Biochemist: The target is a glutaredoxin domain-containing protein from Mycobacteriales.

Target sequence: MWFVTDNSKTPGNDASTATSSDDTAAPLTMYTTSWCGYCARLKTALRSQGIEWAEIDIEADPKAAEFVGSVNGGNHVVPTVLYSDGSTATNPSITQVREKLAAL

Starting minibinder sequence: SYYYNYYYNYYYEFYFEFVADEITDEILAKTGLAGDPAARAAIFAAVVERLDTEEGMKWMDEQFREHPEEIMARFDAWRAR

Here is the predicted structure of the unmutated complex.
């Protein structure tokens, strides 16, 4: 509400995301919207570190929106990250992501 | 409206990347590594990690607040590339 992001760069610009070599779920899932500057920031940071991720657009997926709400006190906060151990983080820094991934 | 303008100017699409790219260019120029893509990638990743902290975000806000016209001119030029 207080925050308006302009994501005029289309999601297709980062087509090389979210691939693992073993066909299992990506090690990191980012819940996004098309208009999310904090998501753009996090994607820039993940890309710079060579970290792959999957994206789920909560505007296109009501069950994903419900999940994001469930871990954010009812609010649809993006970016929300889901790790392979089932834990989540809301708008994490790249340092927080790296530390979490190293602990898995 | 002031909240929207603040977030629009500060978290404007690509602004984080722009700031990281400028710092990276400065480091590459100082170290003589401008023609080395691997060096550029490594330096950019380190710059991004430092900027993506509470201190880095505060620094970016302070820089913009003190020099808004100069920074926006460079950002607009960067975006036009």

Structural biologist: All structures and binding outcomes here are computed predictions, not laboratory measurements.

Biochemist: What does V to G at position 48 of the binder do?

Structural biologist: It is predicted to weaken binding. V48, on the binder's second helix, rests against target A45 and S48, and the mutant cannot be placed reliably. Glycine probably removes that packing and may loosen the helix.

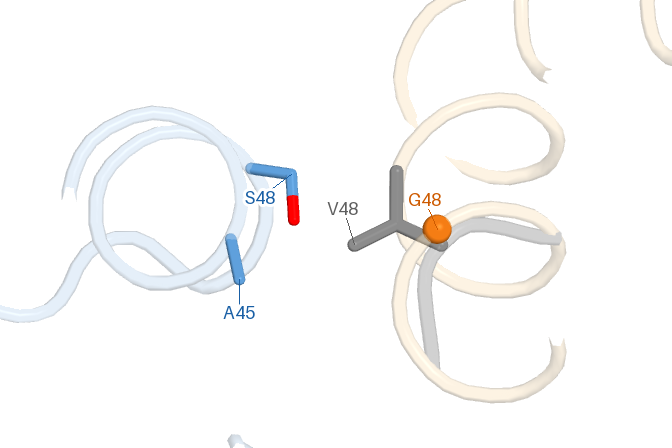
V to G at position 48, overlaid on the parent pose, with the old side chain gray, the new residue orange and target A45 and S48 blue. Here and below, any dashes link polar atoms that lie close in one sampled model; the text goes by what most predictions agree on, which may be fewer bonds.

Biochemist: How about Y to Q at position 11, E to Q at 49 and D to L at 52?

Structural biologist: Predicted affinity falls, with no dependable pose. Binder Y11 has no stable contact, but E49 and D52 form salt bridges with target R98 and R41, respectively. D52 also hydrogen-bonds to the backbone of target I94. Leucine's side chain can do neither job, though no single replacement can be blamed.

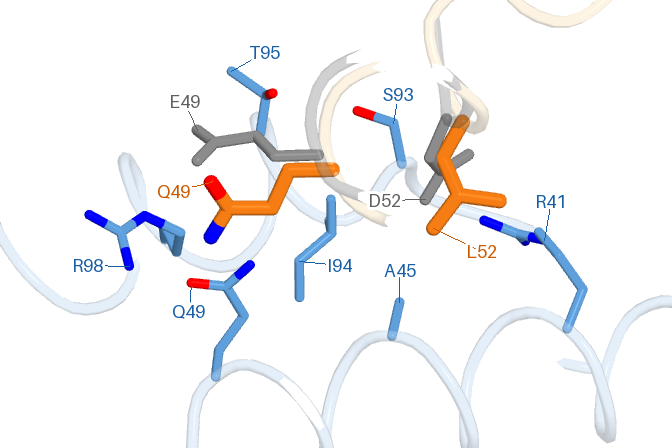
D to L at position 52 and E to Q at 49, overlaid near target R41, I94 and R98.

Biochemist: And Y to L at position 4, E to H at 13 and F to M at 14?

Structural biologist: This mutant is a poorer predicted binder, and its placement is uncertain. None of the original residues, all on the first helix, touches the target consistently, so contacts don't explain it.

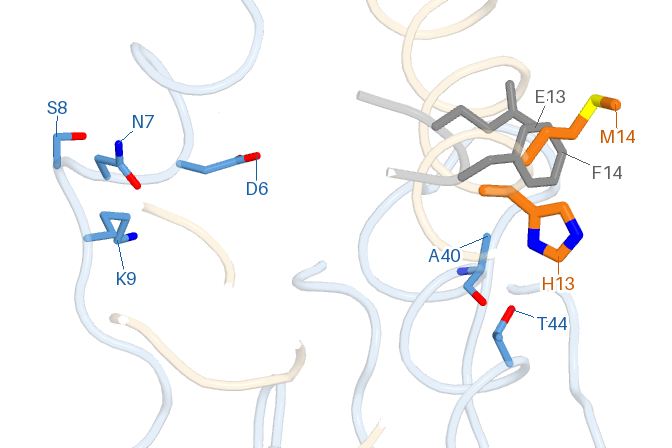
E to H at position 13 and F to M at 14, with target A40 and T44.

Biochemist: What about Y to D at position 11 with A to L at 45?

Structural biologist: The modelled interaction gets weaker, leaving no clear pose. Binder A45 lies against target S48, and its backbone hydrogen-bonds to target Q49. Leucine may crowd that spot, although the new charge at binder position 11 could also matter.

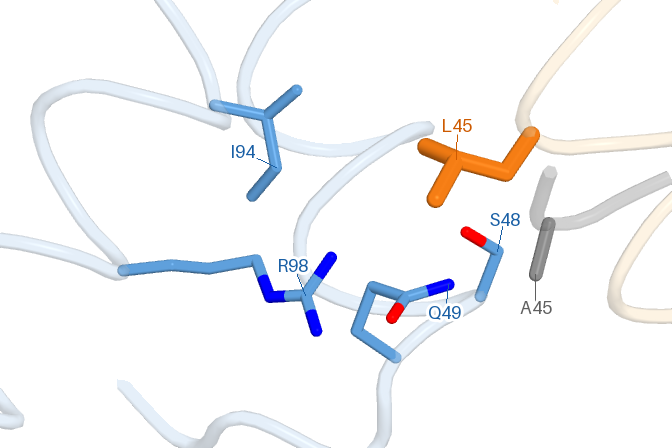
A to L at position 45, with target S48 and Q49.

Biochemist: Suppose we combine E to L at position 13 with E to Y at 17?

Structural biologist: Predicted binding is weaker, and the mutant has no reliable placement. Binder E13 makes no lasting contact, while E17 leans on target T44. An aromatic ring may fit poorly there, but the pair doesn't isolate that.

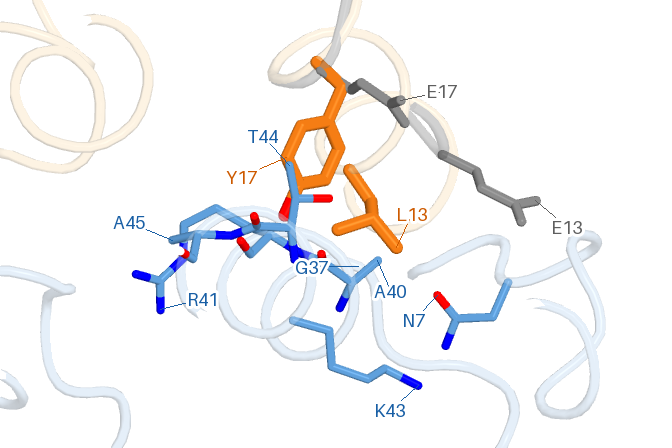
E to L at position 13 and E to Y at 17, overlaid near target R41 and T44.

Biochemist: And E to K at position 13 with F to Y at 14?

Structural biologist: That pair is predicted to weaken binding. It reverses a charge and adds a hydroxyl on the first helix. With no stable contacts beforehand and no trustworthy pose afterward, the cause is unclear.

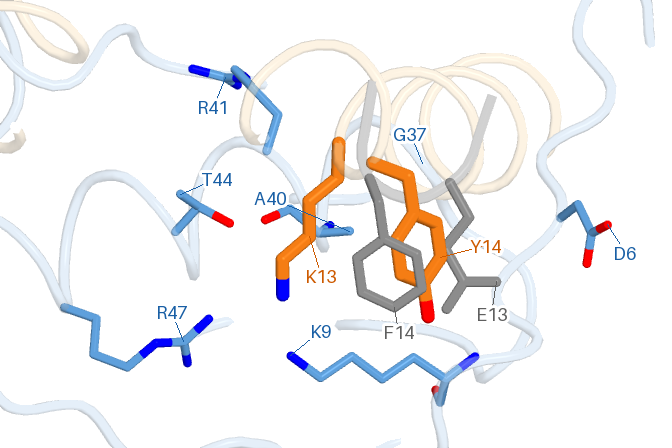
E to K at position 13 and F to Y at 14, overlaid near target G37, A40 and R41.

Biochemist: What does E to K at position 49 do alone?

Structural biologist: Predicted affinity falls, and the pose becomes uncertain. Binder E49 touches target I94 and pairs with R98. Lysine would put a positive charge beside that arginine, so repulsion is a plausible cause.

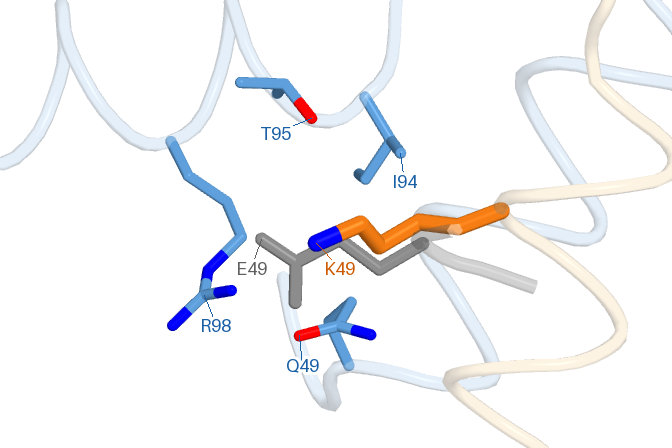
E to K at position 49, with target I94 and R98.

Biochemist: And A to M at position 45?

Structural biologist: It makes a poorer predicted binder, without a settled pose. Together with the leucine mutant, this suggests that the close approach to target S48 and Q49 leaves little room beyond alanine's methyl group. The starting design remains the parent sequence.

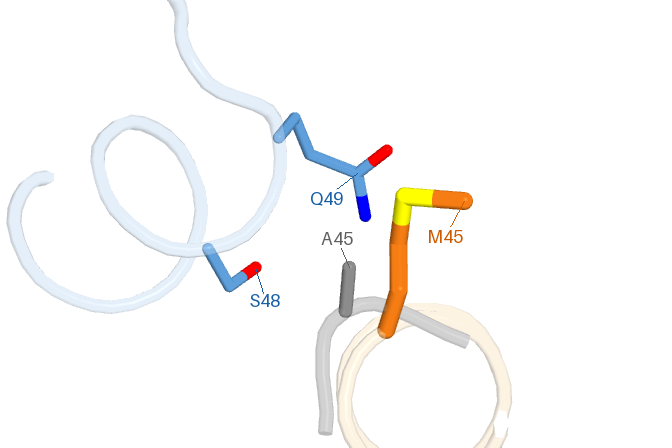
A to M at position 45, with target S48 and Q49.

Biochemist: What about E to L at position 13 with F to Y at 14?

Structural biologist: Predicted binding is much stronger, and this becomes the parent sequence. The pose shifts, and binder L13 settles against target loop residues W35 and C36, while Y14 only grazes target N13. Neither position had a stable contact before. Leucine plausibly suits that nonpolar patch better than glutamate. Yet each replacement also appears in a poorer predicted binder with a different partner, so neither earns sole credit.

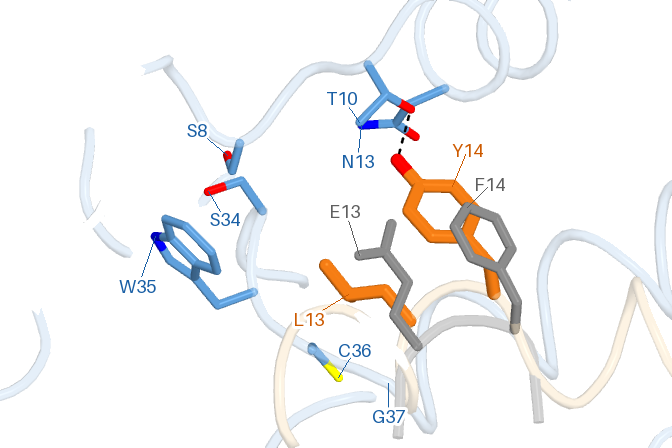
E to L at position 13 and F to Y at 14, with target N13, W35 and C36.

Biochemist: From there, what do Y to I at position 2 and Y to L at 14 do?

Structural biologist: Predicted affinity falls sharply, and no convincing pose remains. Binder Y2 has no regular contact and Y14 hardly reaches the target, so contacts explain little. One or both rings might support the binder's own structure.

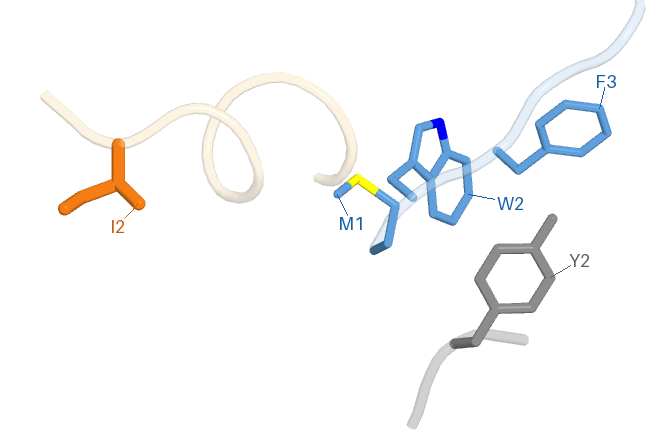
Y to I at position 2, overlaid near target M1, W2 and F3.

Biochemist: How does F to I at position 75 fare?

Structural biologist: The modelled interaction gets stronger, so I75 joins the parent sequence. Neither residue at this fourth-helix position holds a target contact. The pose shifts and binder Y12 eases off target G37, which doesn't explain the gain. An indirect effect through the binder's helix packing is possible.

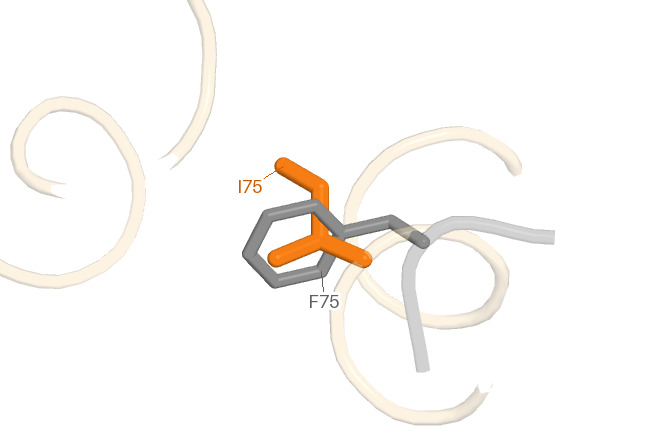
F to I at position 75, with no target residue near enough to draw.

Biochemist: And Y to I at position 12 with D to P at 61?

Structural biologist: Predicted binding is about the same, so the parent sequence stays. In a shifted pose, binder I12 sits against target G37, which Y12 only brushes. On the third helix, P61 loses D61's faint contact with target Y38. These changes may offset each other or simply matter little.

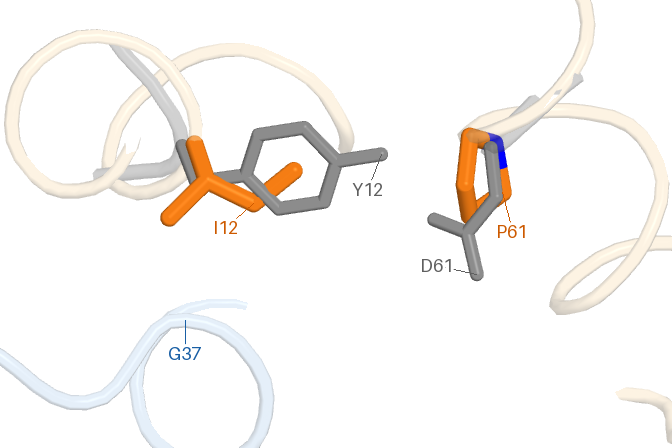
Y to I at position 12 and D to P at 61, with target G37 and the parent overlaid on the new pose.

Biochemist: What happens with F to Y at position 16?

Structural biologist: It is predicted to weaken binding greatly. Both rings lie against target R41 and T44, so the contacts alone don't show why. My inference is that the added hydroxyl is hard to accommodate where a nonpolar ring fits closely.

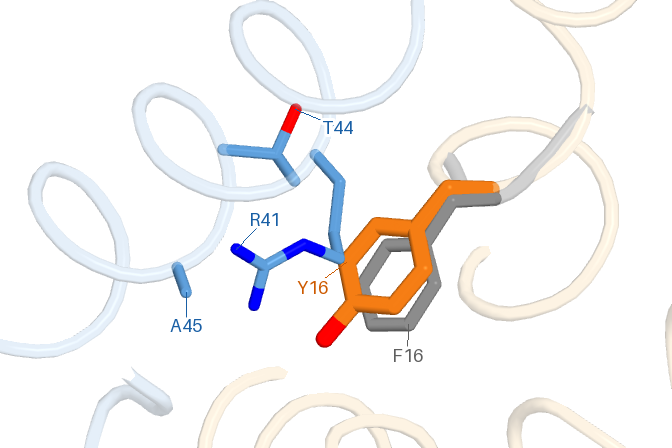
F to Y at position 16, with target R41, T44 and A45 and the parent overlaid.

Biochemist: And R to K at position 50?

Structural biologist: Predicted affinity is essentially unchanged, and the parent sequence keeps arginine. Neither side chain at this second-helix position engages the target consistently, and the positive charge is preserved, so the interface probably feels little difference.

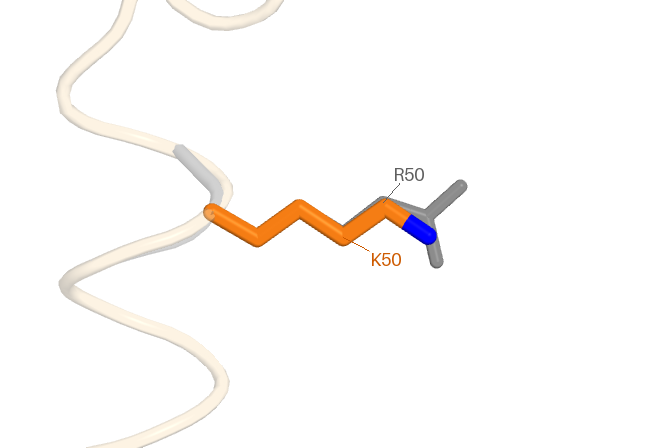
R to K at position 50, with no target residue close enough to show.

Biochemist: What about F to D at position 16 with D to W at 52?

Structural biologist: This is a far poorer predicted binder, in a different pose. Binder D16 forms a salt bridge with target R41 but loses T44. In the binder's loop, W52 gives up D52's salt bridge to target R41 and its contacts with S93 and I94, instead meeting target T44 and making a backbone hydrogen bond to S48. The relocated salt bridge apparently cannot make up for the original arrangement.

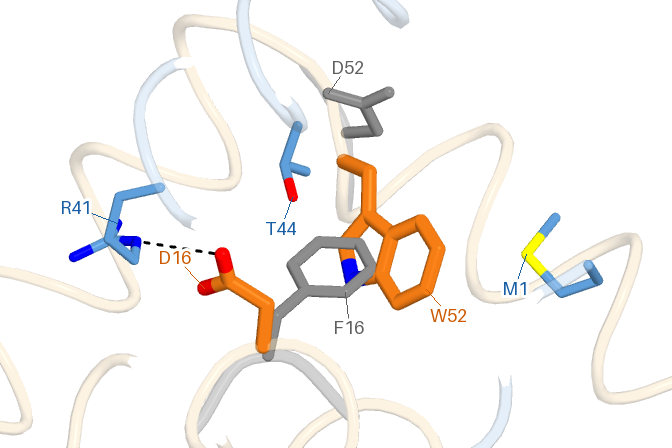
D to W at position 52 and F to D at 16, with target M1, R41 and T44 and the parent overlaid on the new pose.

Biochemist: What does F to E at position 16 do by itself?

Structural biologist: The modelled interaction gets much weaker. The ring that covers target R41 and T44 is gone, and the mutant has no dependable placement. An acid might seem a natural partner for arginine, but the three mutants at this position suggest that the site prefers a nonpolar surface, perhaps against arginine's carbon chain and threonine's methyl group.

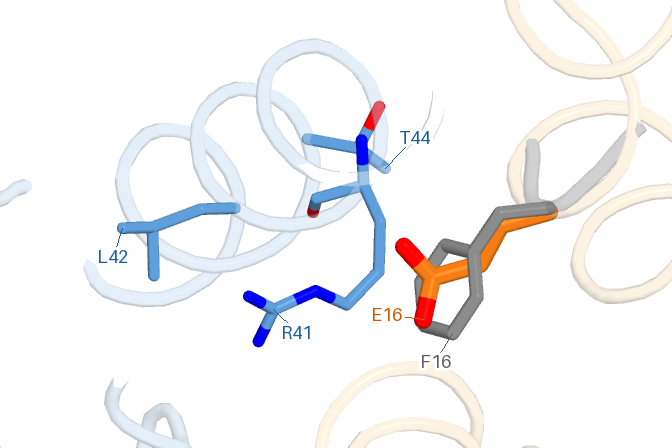
F to E at position 16, overlaid on the parent pose near target R41, L42 and T44.

Biochemist: How about Y to W at position 10, F to L at 44 and E to L at 49?

Structural biologist: Predicted affinity rises, and all three replacements enter the parent sequence. Binder position 10 holds no target contact with either ring. L44 only skims target S48, whereas F44 rests on both T44 and S48. Binder L49 lies against target Q49, giving up E49's contact with I94, hydrogen bond to T95 and salt bridge with R98. As the pose shifts, binder A45 leaves target S48 and regains its backbone hydrogen bond to Q49.

The second helix may simply sit better this way, though no one replacement can take the credit. The R98 salt bridge is evidently dispensable in this combination, which fits the idea that lysine at position 49 suffers from its charge.

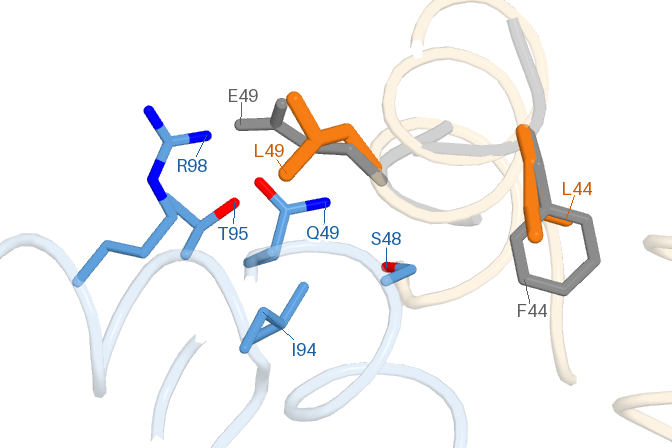
E to L at position 49 and F to L at 44, with target S48, Q49, I94, T95 and R98 and the parent overlaid on the new pose.

Biochemist: And Y to E at position 6 with N to Y at 9?

Structural biologist: Predicted binding holds about level, so neither is carried forward. Binder position 6 has no lasting contact either way. Y9 rests on target F3, whereas N9 just brushes M1, and binder Y12 gains a hydrogen bond to the backbone of target M1. The target's N-terminal stretch may be too flexible for these extra contacts to add much.

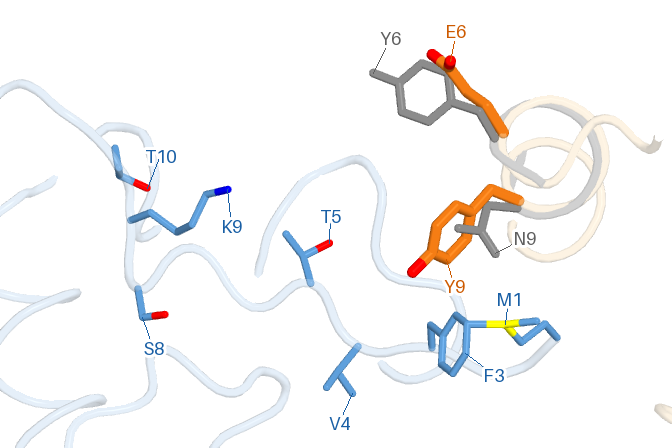
N to Y at position 9 and Y to E at 6, with target M1, F3 and V4.

Biochemist: What does R to M at position 79 do?

Structural biologist: The modelled interaction stays much the same, as does the charge-free replacement's lack of contact: neither arginine nor methionine at this fourth-helix position regularly reaches the target. The parent sequence keeps R79.

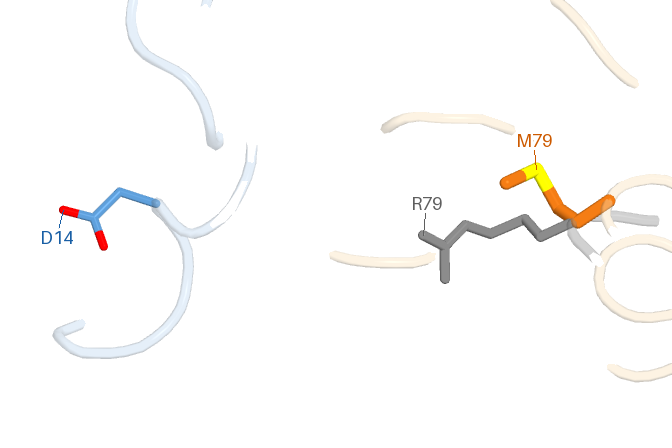
R to M at position 79, with target D14.

Biochemist: Which design comes out best overall?

Structural biologist: The one carrying W10, L13, Y14, L44, L49 and I75. It is a far better predicted binder than the starting design, and its interface is modelled with confidence.

Final sequence: SYYYNYYYNWYYLYYFEFVADEITDEILAKTGLAGDPAARAAILAAVVLRLDTEEGMKWMDEQFREHPEEIMARIDAWRAR

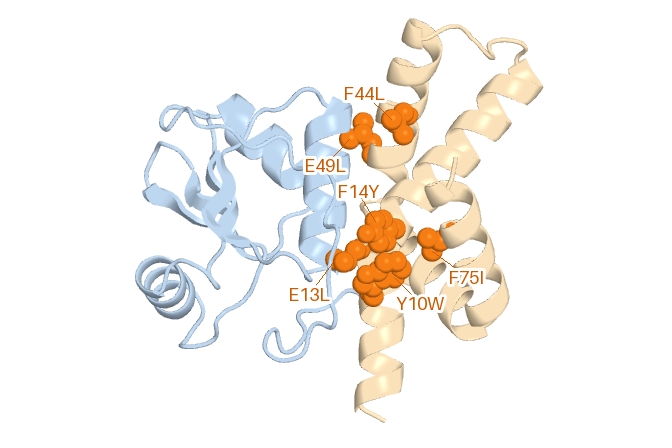
The final complex, with the target pale blue, the binder pale orange and side chains that differ from the start as orange spheres.

Biochemist: So what does this target want from a binder?

Structural biologist: The predictions favor nonpolar packing along the target helix that carries R41, T44, A45, S48 and Q49. On the binder, that means phenylalanine at 16, valine at 48 and a small alanine at 45, whose backbone reaches target Q49. They also favor keeping aspartate at 52, which pairs with target R41 and hydrogen-bonds to the I94 backbone, although it is only ever replaced alongside other residues.

Leucine at binder position 13, against target W35 and C36, and leucine at 49, against target Q49, are favored within their combinations, as is tyrosine at 14. Binder E17 meets target T44, while binder Y8, Y12, Y15, M57 and D61 gather around target M1 and W2, with M57 also reaching Y38 and R41. Isoleucine at 75 helps predicted binding without any stable contact.

The predictions argue against a hydroxyl or an acid at binder position 16, bulk at 45, glycine at 48, lysine at 49 and, less certainly, large nonpolar residues at 52. A new contact or salt bridge does not by itself make a better predicted binder.